# Side-chain swaps in a minibinder against a thioesterase

The target is a thioesterase from Nitrospirillum amazonense.

Target sequence: MPFETTTQVRFAHIDAAGIVFYPRYFEMLNAAVEDWCAQALGQDFRTLHLHHRIGVPTVKLDVEFVSPSELGDVLTISISPREVGRSSCHLHVVFSGDDRVRLQANVVLVCMDLQTRRATPWPQDMRSSILEGIVHAV

Starting minibinder sequence: MDRELEASYDDEDGNRVELEVRRRASGSRTLRLAPPERTGPYDKLIPDAADAVGEAAQAILFR

Predicted structure:
């Protein structure tokens, strides 16, 4: 039901202790949000940025780190929209692997006009798609 | 519950970001990144890997 994508932990992701350095998770999260926009909302980031002049930045991030991830782990990233406003969207995101939660995050995205760099309303078709994801998550 | 790290820094575009790490009663850590309650231009919120603040946070996340 929620959107899912996968990624694999690679050597470039790990620190000297052999676990993922936490900003690497956020790069994976950003990529997963782009995939979600393209695949669940029908709007890839190239089209949003170049044609519609809209960005979708993360403006708030609250992450609970549950267990570490190591080289070679395959992580499933699930994205569940929880709330959508005029210009905002709240997501719950879970990274899991080997049947264990690695981290979970509450994410706030904003629809942003790239020229003014201020919040702008979601295009109506995107907002409707986000809302569909909230309604069907039950 | 217990705050273990608090930092404030400017991102690449000059946006002020607040970073906080807390330890929950369960022992797990939460990391919160947010601008201080002002509206304005938005950009990347997540620090670069070489950022000294990010390295300090990493050292405590699974301690």
């Amino acid at each position: 039901m929620p959107f899912e994508t996968t990624t694999q932990v690679r050597f470039a992701h790990i620190d000297a202790a052999g676990i993922v350095f936490y900003p690497r998770y956020f790069e994976m999260l950003n990529a997963a949000v782009e995939d979600w926009c393209a695949q669940a909302l029908g709007q890839d980031f190239r089209t949003l940025h170049l044609h519609h002049r809209i960005g979708v930045p993360t403006v708030k991030l609250d992450v609970e780190f549950v267990s570490p991830s190591e080289l070679g782990d395959v992580l499933t990233i699930s994205i569940s929209p929880r709330e959508v406003g005029r210009s905002s969207c709240h997501l719950h995101v879970v990274f899991s692997g080997d049947d264990r939660v690695r981290l979970q995050a509450n994410v706030v995205l904003v629809c942003m006009d790239l020229q003014t760099r201020r919040a702008t309303p979601w295009p109506q078709d995107m907002r409707s798609s986000i809302l569909e994801g909230i309604v069907h998550a039950v | 519950m217990d705050r273990e790290l608090e930092a404030s820094y400017d991102d690449e575009d000059g946006n002020r970001v607040e970073l906080e790490v807390r330890r929950r009663a369960s022992g797990s850590r939460t990391l919160r990144l947010a601008p201080p309650e002002r509206t304005g231009p938005y950009d990347k919120l997540i620090p670069d890997a070489a950022d000294a603040v990010g390295e300090a946070a990493q050292a405590i996340l699974f301690r």

Nothing here is measured: all structures and binding outcomes are computational predictions.

## L31→A/L45→G

The L31→A/L45→G design is predicted to perform worse than the reference, meaning the best design so far, here the starting one. Binder L31, in the third strand, rests against target Y22, F26 and F65, while binder L45, in the first helix, lies along target T58, V59 and K60. The new design cannot be placed reliably. Both swaps remove hydrophobic bulk and glycine tends to loosen helices, so either could be responsible.

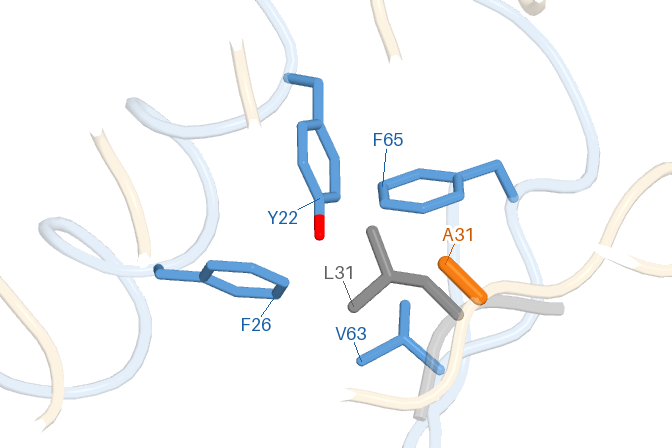
L31→A beside target Y22, F26, V63 and F65, with the old side chain gray, the new one orange and target residues blue. In every panel, a dashed line is a polar contact in that particular model; the discussion ignores those that don't recur across predictions.

## F62→L

Predicted engagement of the target wanes with F62→L. Binder F62, just past the second helix, nestles among target I19, F65, S67 and P68. With leucine, the binding position becomes uncertain. Leucine is also hydrophobic, so this patch probably favors the size or flat face of the ring.

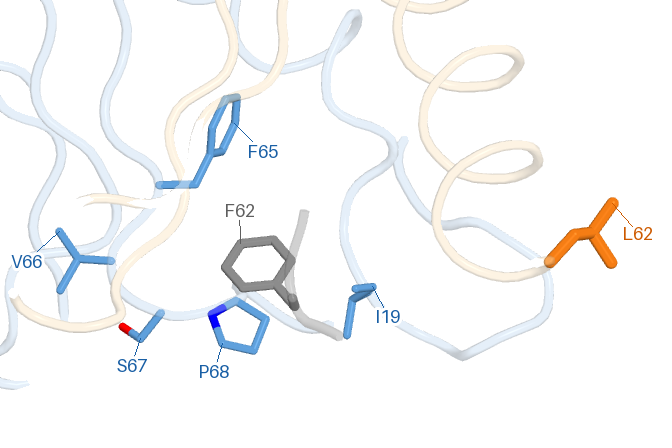
F62→L laid onto the earlier pose, with target I19, F65, V66, S67 and P68.

## T30→S

Computed binding after T30→S is about unchanged, and the reference stays. Binder T30, in the third strand, leans on target E64, whereas serine only grazes target D62, V63 and E64. Nearby, binder L45 picks up target L61, and binder Y42 leaves target V59 and V110. The threonine's methyl group seems to matter little.

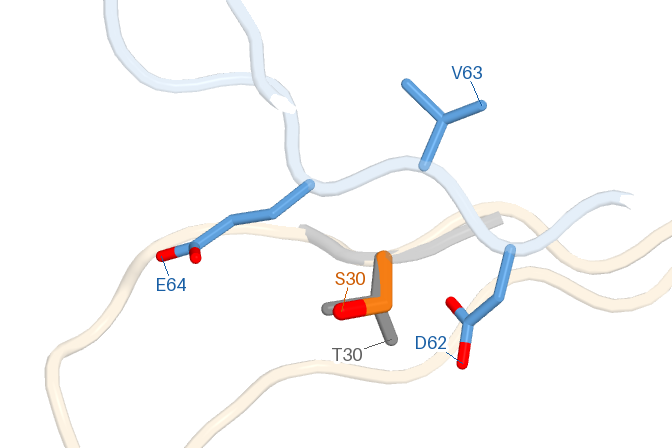
T30→S with target D62, V63 and E64.

## E55→P

The model says E55→P weakens the interface. Binder E55 only brushes target F21, yet the proline design has no dependable placement. Position 55 is in the second helix, where proline cannot donate the usual backbone hydrogen bond. It may disturb the helix that presents binder Q58 and L61 to the target.

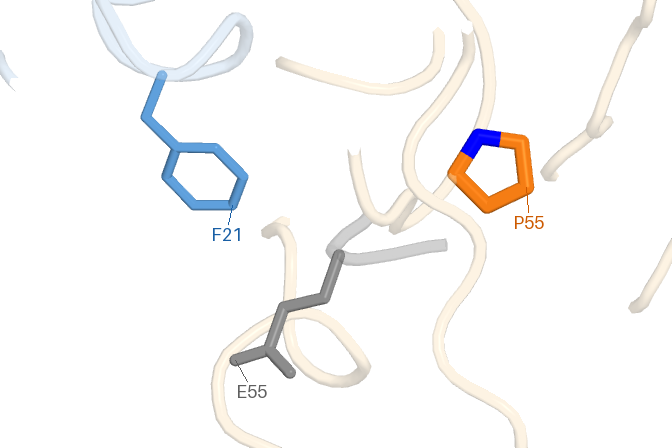
E55→P laid onto the earlier pose, with target F21.

## S28→A/R32→L

The predicted effect of S28→A/R32→L on binding is detrimental. Both positions lie in the binder's third strand: S28 hydrogen-bonds to target E64, and R32 sits near the like charge of target K60. Leucine removes that potential repulsion, but alanine removes the bonding hydroxyl. The resulting arrangement is uncertain, and the two effects cannot be separated.

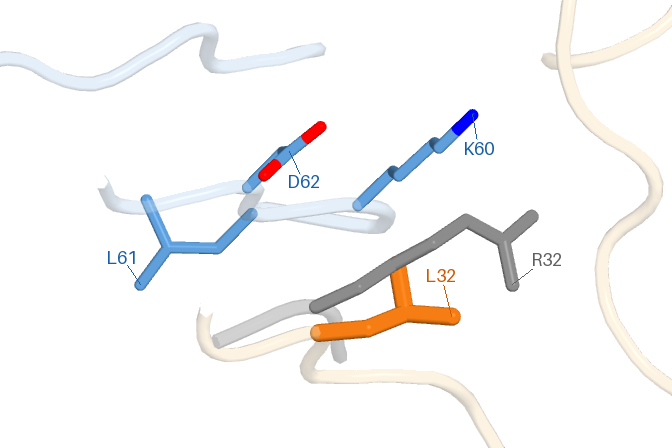
R32→L with target K60, L61 and D62.

## P35→E

Against the target, the P35→E design is expected to perform on par with the reference and is not kept. Binder P35, at the end of the third strand, skims target V59. Glutamate finds no lasting partner, so little appears to be gained or lost.

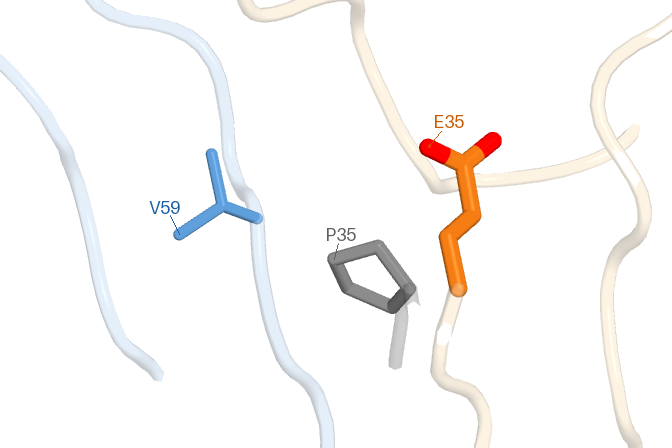
P35→E with target V59.

## D13→F/L61→A

With D13→F/L61→A, modelled engagement of the target declines. Binder D13 is a loop residue with no persistent target contact, while binder L61, in the second helix, presses against target Y22 and F65. The model finds no convincing fit for the new design. Lost packing against those rings is a plausible cause, though the added phenylalanine could contribute.

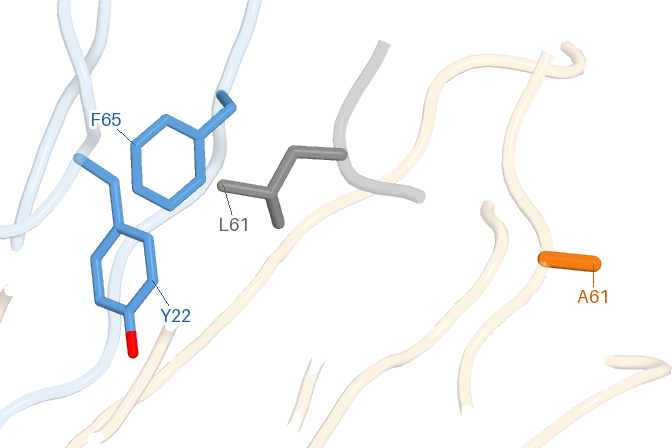
L61→A laid onto the earlier pose, with target Y22 and F65.

## V53→F

Predicted binding after V53→F stays about level, so the reference stands. Binder V53, in the first helix, makes no regular contact with the target. Phenylalanine just reaches target Y22, and binder A50 settles against target Y22 and P23. The ring may be too peripheral to bury much surface.

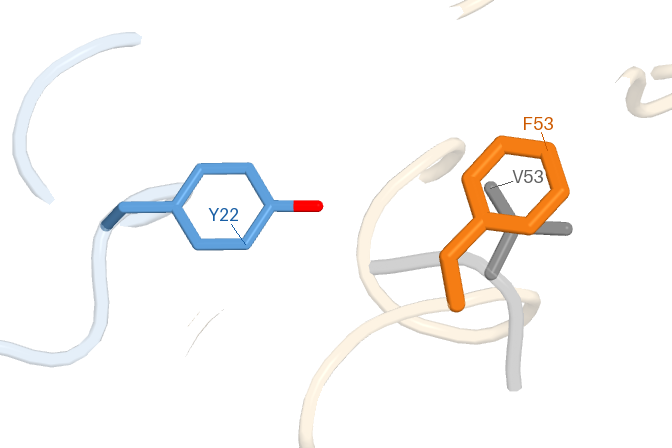
V53→F with target Y22.

## D51→Y

The model indicates that D51→Y strengthens the interface, and this design becomes the reference. Binder D51, in the first helix, has no stable target partner. Tyrosine lies against target F21, P23 and E27 and hydrogen-bonds to target R24 and E27. A ring tipped with a hydroxyl seems well suited to this partly hydrophobic, partly charged patch.

Binder A50 also meets target Y22 and P23, bonding to Y22 through its own backbone. These gains apparently outweigh the loss of packing between binder L31 and target F26, and between binder L45 and target T58.

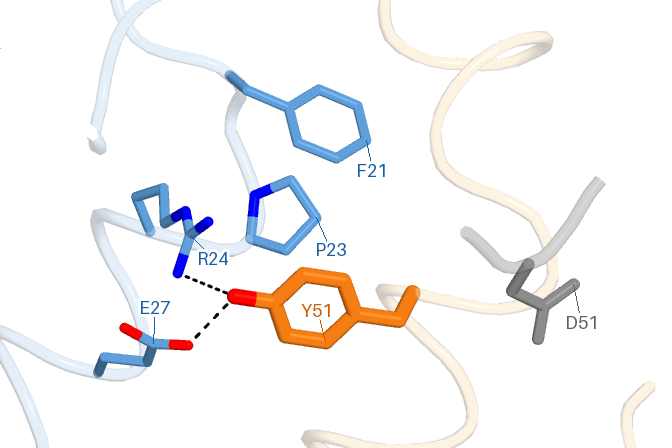
D51→Y with target F21, P23, R24 and E27, the old binder laid onto the new pose.

## A34→L/P35→V

The computed effect of A34→L/P35→V is strongly favorable, and both swaps join D51→Y in the reference. Binder L34 lies against target K60, as the alanine does. Where binder P35 only skims target V59, valine packs against it and forms a backbone hydrogen bond, extending the pairing of binder and target strands. Binder L31 also regains target F26, and binder P41 reaches target M112, while binder Y42 loses target V59 and R117.

Unlike proline, valine has a backbone NH, but so does the glutamate that makes no predicted difference here. Valine's hydrophobicity and preference for strands may therefore matter, as may the larger side chain at position 34. Neither swap is tested alone.

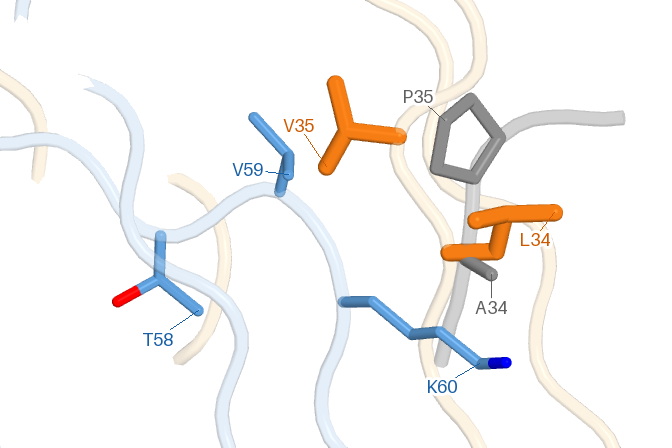
A34→L/P35→V with target T58, V59 and K60.

## D43→N/I46→L

The D43→N/I46→L design is predicted to perform far worse than the reference. Binder D43, in the loop before the first helix, lightly touches target P57, whereas asparagine hydrogen-bonds to target N30 and T58. Binder residue 46, in that helix, moves from target T58 to P23. Meanwhile binder V35 loses its packing on target V59, P41 leaves target M112, and A50 loses its bond to target Y22. The new hydrogen bonds seem to come with a less favorable seating of the whole region.

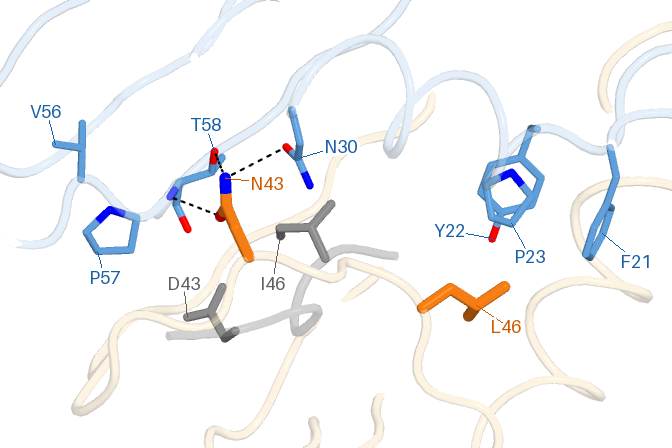
D43→N/I46→L with target F21, Y22, P23, N30, V56, P57 and T58.

## L33→I

Predicted engagement drops sharply with L33→I. Binder L33, in the third strand, contacts target F26 and L61. Isoleucine keeps the packing and backbone bond with target L61 but misses F26. Binder V35 and P41 also lose their packing on target V59 and M112, respectively. Isoleucine branches closer to the backbone than leucine, which suggests that shape matters here even at equal size.

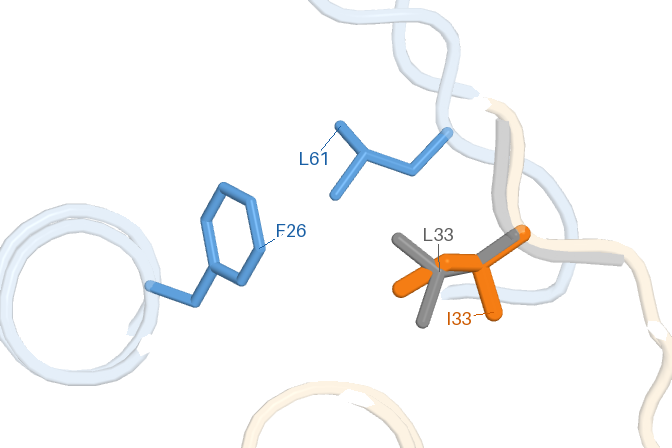
L33→I with target F26 and L61.

## E37→P

Computed binding after E37→P is reduced. Neither side chain at this binder loop position holds a target contact, so the contacts do not explain the result. Proline might restrict a backbone shape the loop needs.

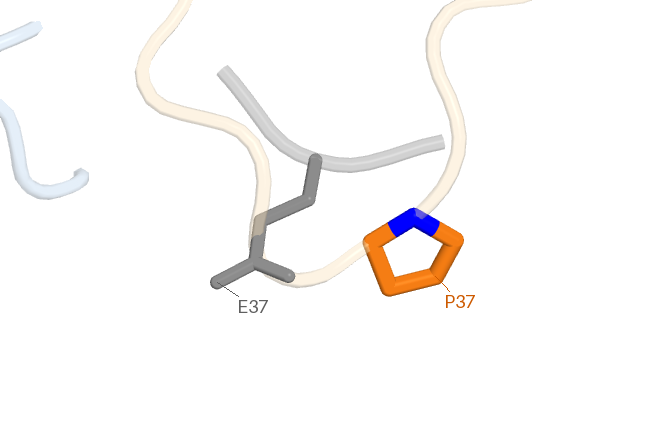
E37→P, with no target residue near enough to be drawn.

## R32→H/A50→L

According to the model, R32→H/A50→L greatly weakens the interface. Binder H32 keeps the arginine's packing on target D62, adds a hydrogen bond to it and avoids the like charge near target K60. Binder L50 retains the alanine's contacts with target Y22, P23 and F26.

The losses appear elsewhere: binder L31 and L33 both leave target F26, and binder Y42 replaces P41 on target M112. The bulkier residue 50 may crowd them away from F26, but the histidine cannot be excluded as a cause.

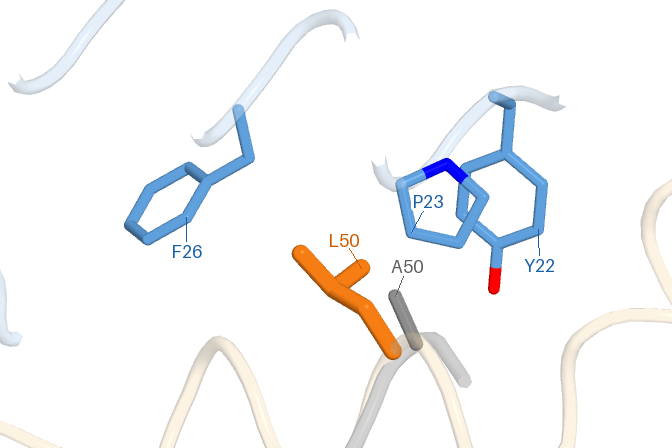
A50→L with target Y22, P23 and F26.

## L31→M

The predicted effect of L31→M is favorable, and the swap is carried into the reference. Like leucine, binder M31 contacts target Y22, F26 and F65 and pairs its backbone with target V63. Binder R32 gains packing on target K60. With so little change in contacts, the reason is uncertain, but flexible, sulfur-containing methionine may fit the aromatic rings more closely.

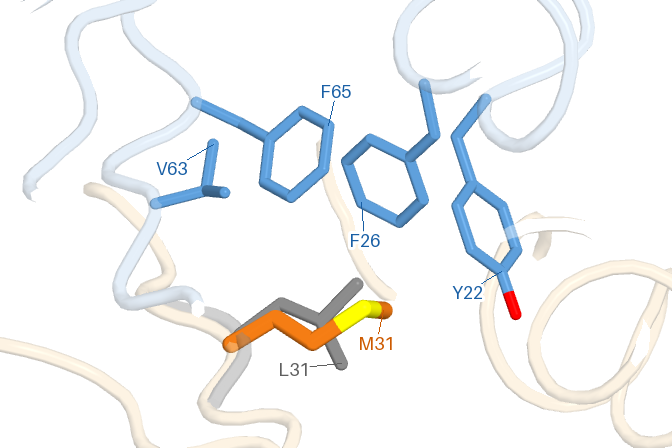
L31→M with target Y22, F26, V63 and F65.

## T39→A

The T39→A design is expected to perform about as well as the reference, which is retained. Binder T39 sits in a loop without a consistent target contact, and alanine merely grazes target R117. Binder D43 gains a hydrogen bond to the backbone of target V56, with no evident benefit.

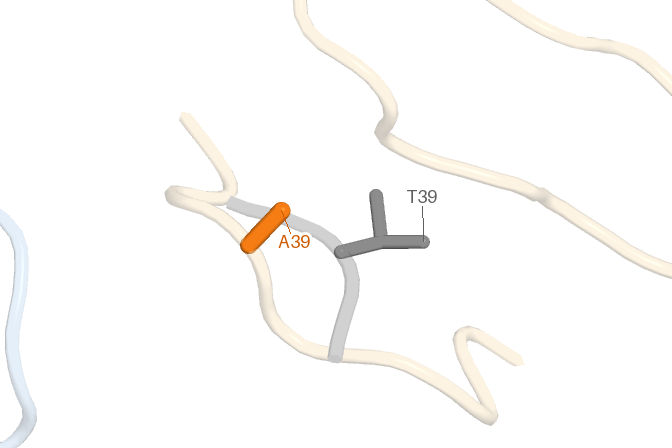
T39→A, with no target residue close enough to show.

## D43→L

Modelled engagement falls steeply with D43→L. In the current reference, binder D43 hydrogen-bonds to target H49 and, through its backbone, to target N30. Leucine loses both bonds and rests on target T58. Binder P41, I46 and P47 lose target M112, T58 and F26, respectively, as I46 shifts toward target P23 and E27. The aspartate may help position this loop and the following helix.

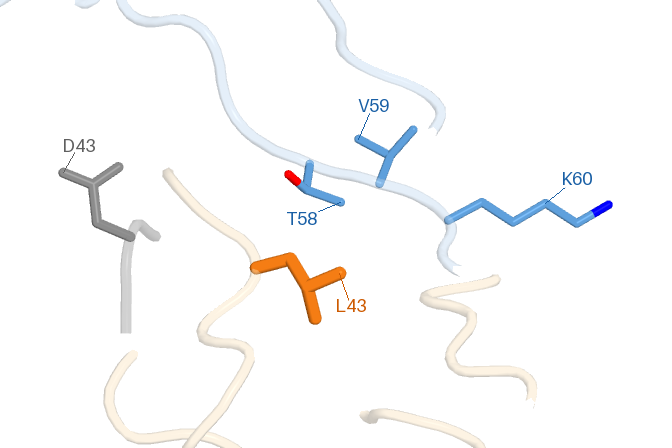
D43→L with target T58, V59 and K60, the old binder laid onto the new pose.

## D43→N

Predicted binding after D43→N alone is greatly reduced. Binder N43 keeps the backbone bond to target N30 and adds bonds to target T58, but loses target H49. Asparagine is nearly the same shape as aspartate, so the negatively charged carboxylate is probably what counts. This swap could also account for much of the earlier D43→N/I46→L result.

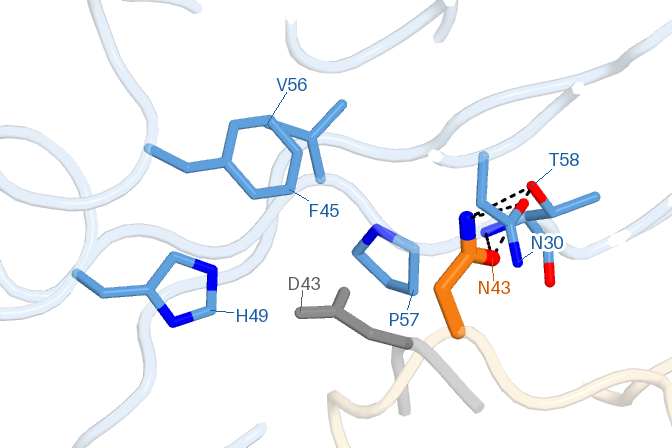
D43→N with target N30, F45, H49, V56, P57 and T58.

## D43→G/A50→S

The model finds that D43→G/A50→S weakens the interface severely. Binder G43 loses the bonds to target N30 and H49 and only brushes target P57 and T58. Binder S50 gives up the alanine's hold on target Y22, P23 and F26, and binder Y51 leaves target F21. Losing the carboxylate fits the other results at position 43, so the serine's share is unknown.

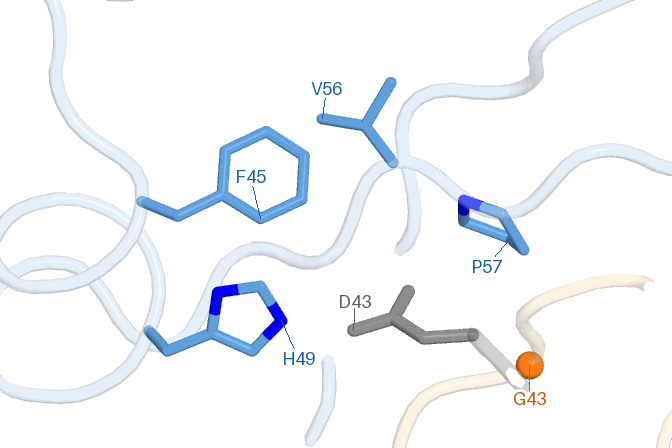
D43→G with target F45, H49, V56 and P57.

## What this target wants from a binder

The best design overall carries L31→M, A34→L, P35→V and D51→Y. It has a confidently modelled interface and is predicted to bind far better than the start.

Final sequence: MDRELEASYDDEDGNRVELEVRRRASGSRTMRLLVPERTGPYDKLIPDAAYAVGEAAQAILFR

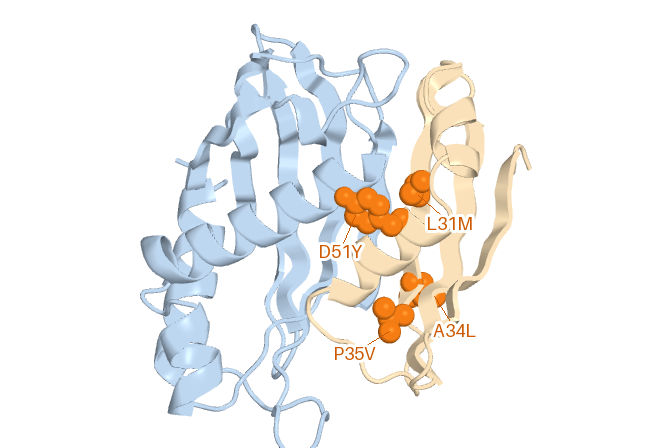
The final complex, with the target pale blue, the binder pale orange and the side chains that differ from the start as orange spheres.

The predictions favor a binder strand that pairs with the target's backbone, through binder R29, M31, L33 and V35 opposite target F65, V63, L61 and V59. Along that strand, they favor methionine at 31 against target Y22, F26 and F65, leucine at 33 to reach target F26, and L34 together with V35 over target K60 and V59. Binder R24 and S28 supply polar partners for target E64.

Beyond the strand, they favor tyrosine at binder position 51 for the mixed patch around target F21, P23, R24 and E27, phenylalanine at 62 near target I19 and F65, and aspartate at 43 near target N30 and H49. Binder Q58 hydrogen-bonds to target D15, V20 and Y22 but is never varied. Keeping binder A50 and L61 against target Y22 also looks prudent, though they are changed only alongside other swaps.

The predictions disfavor proline at binder positions 37 and 55, an uncharged residue at 43, and even the conservative swaps L33→I and F62→L. Positions 30, 39 and 53 tolerate the swaps tried. Added hydrogen bonds alone do not ensure better predicted binding: the favored designs keep the binder's strand, loop and helices seated together.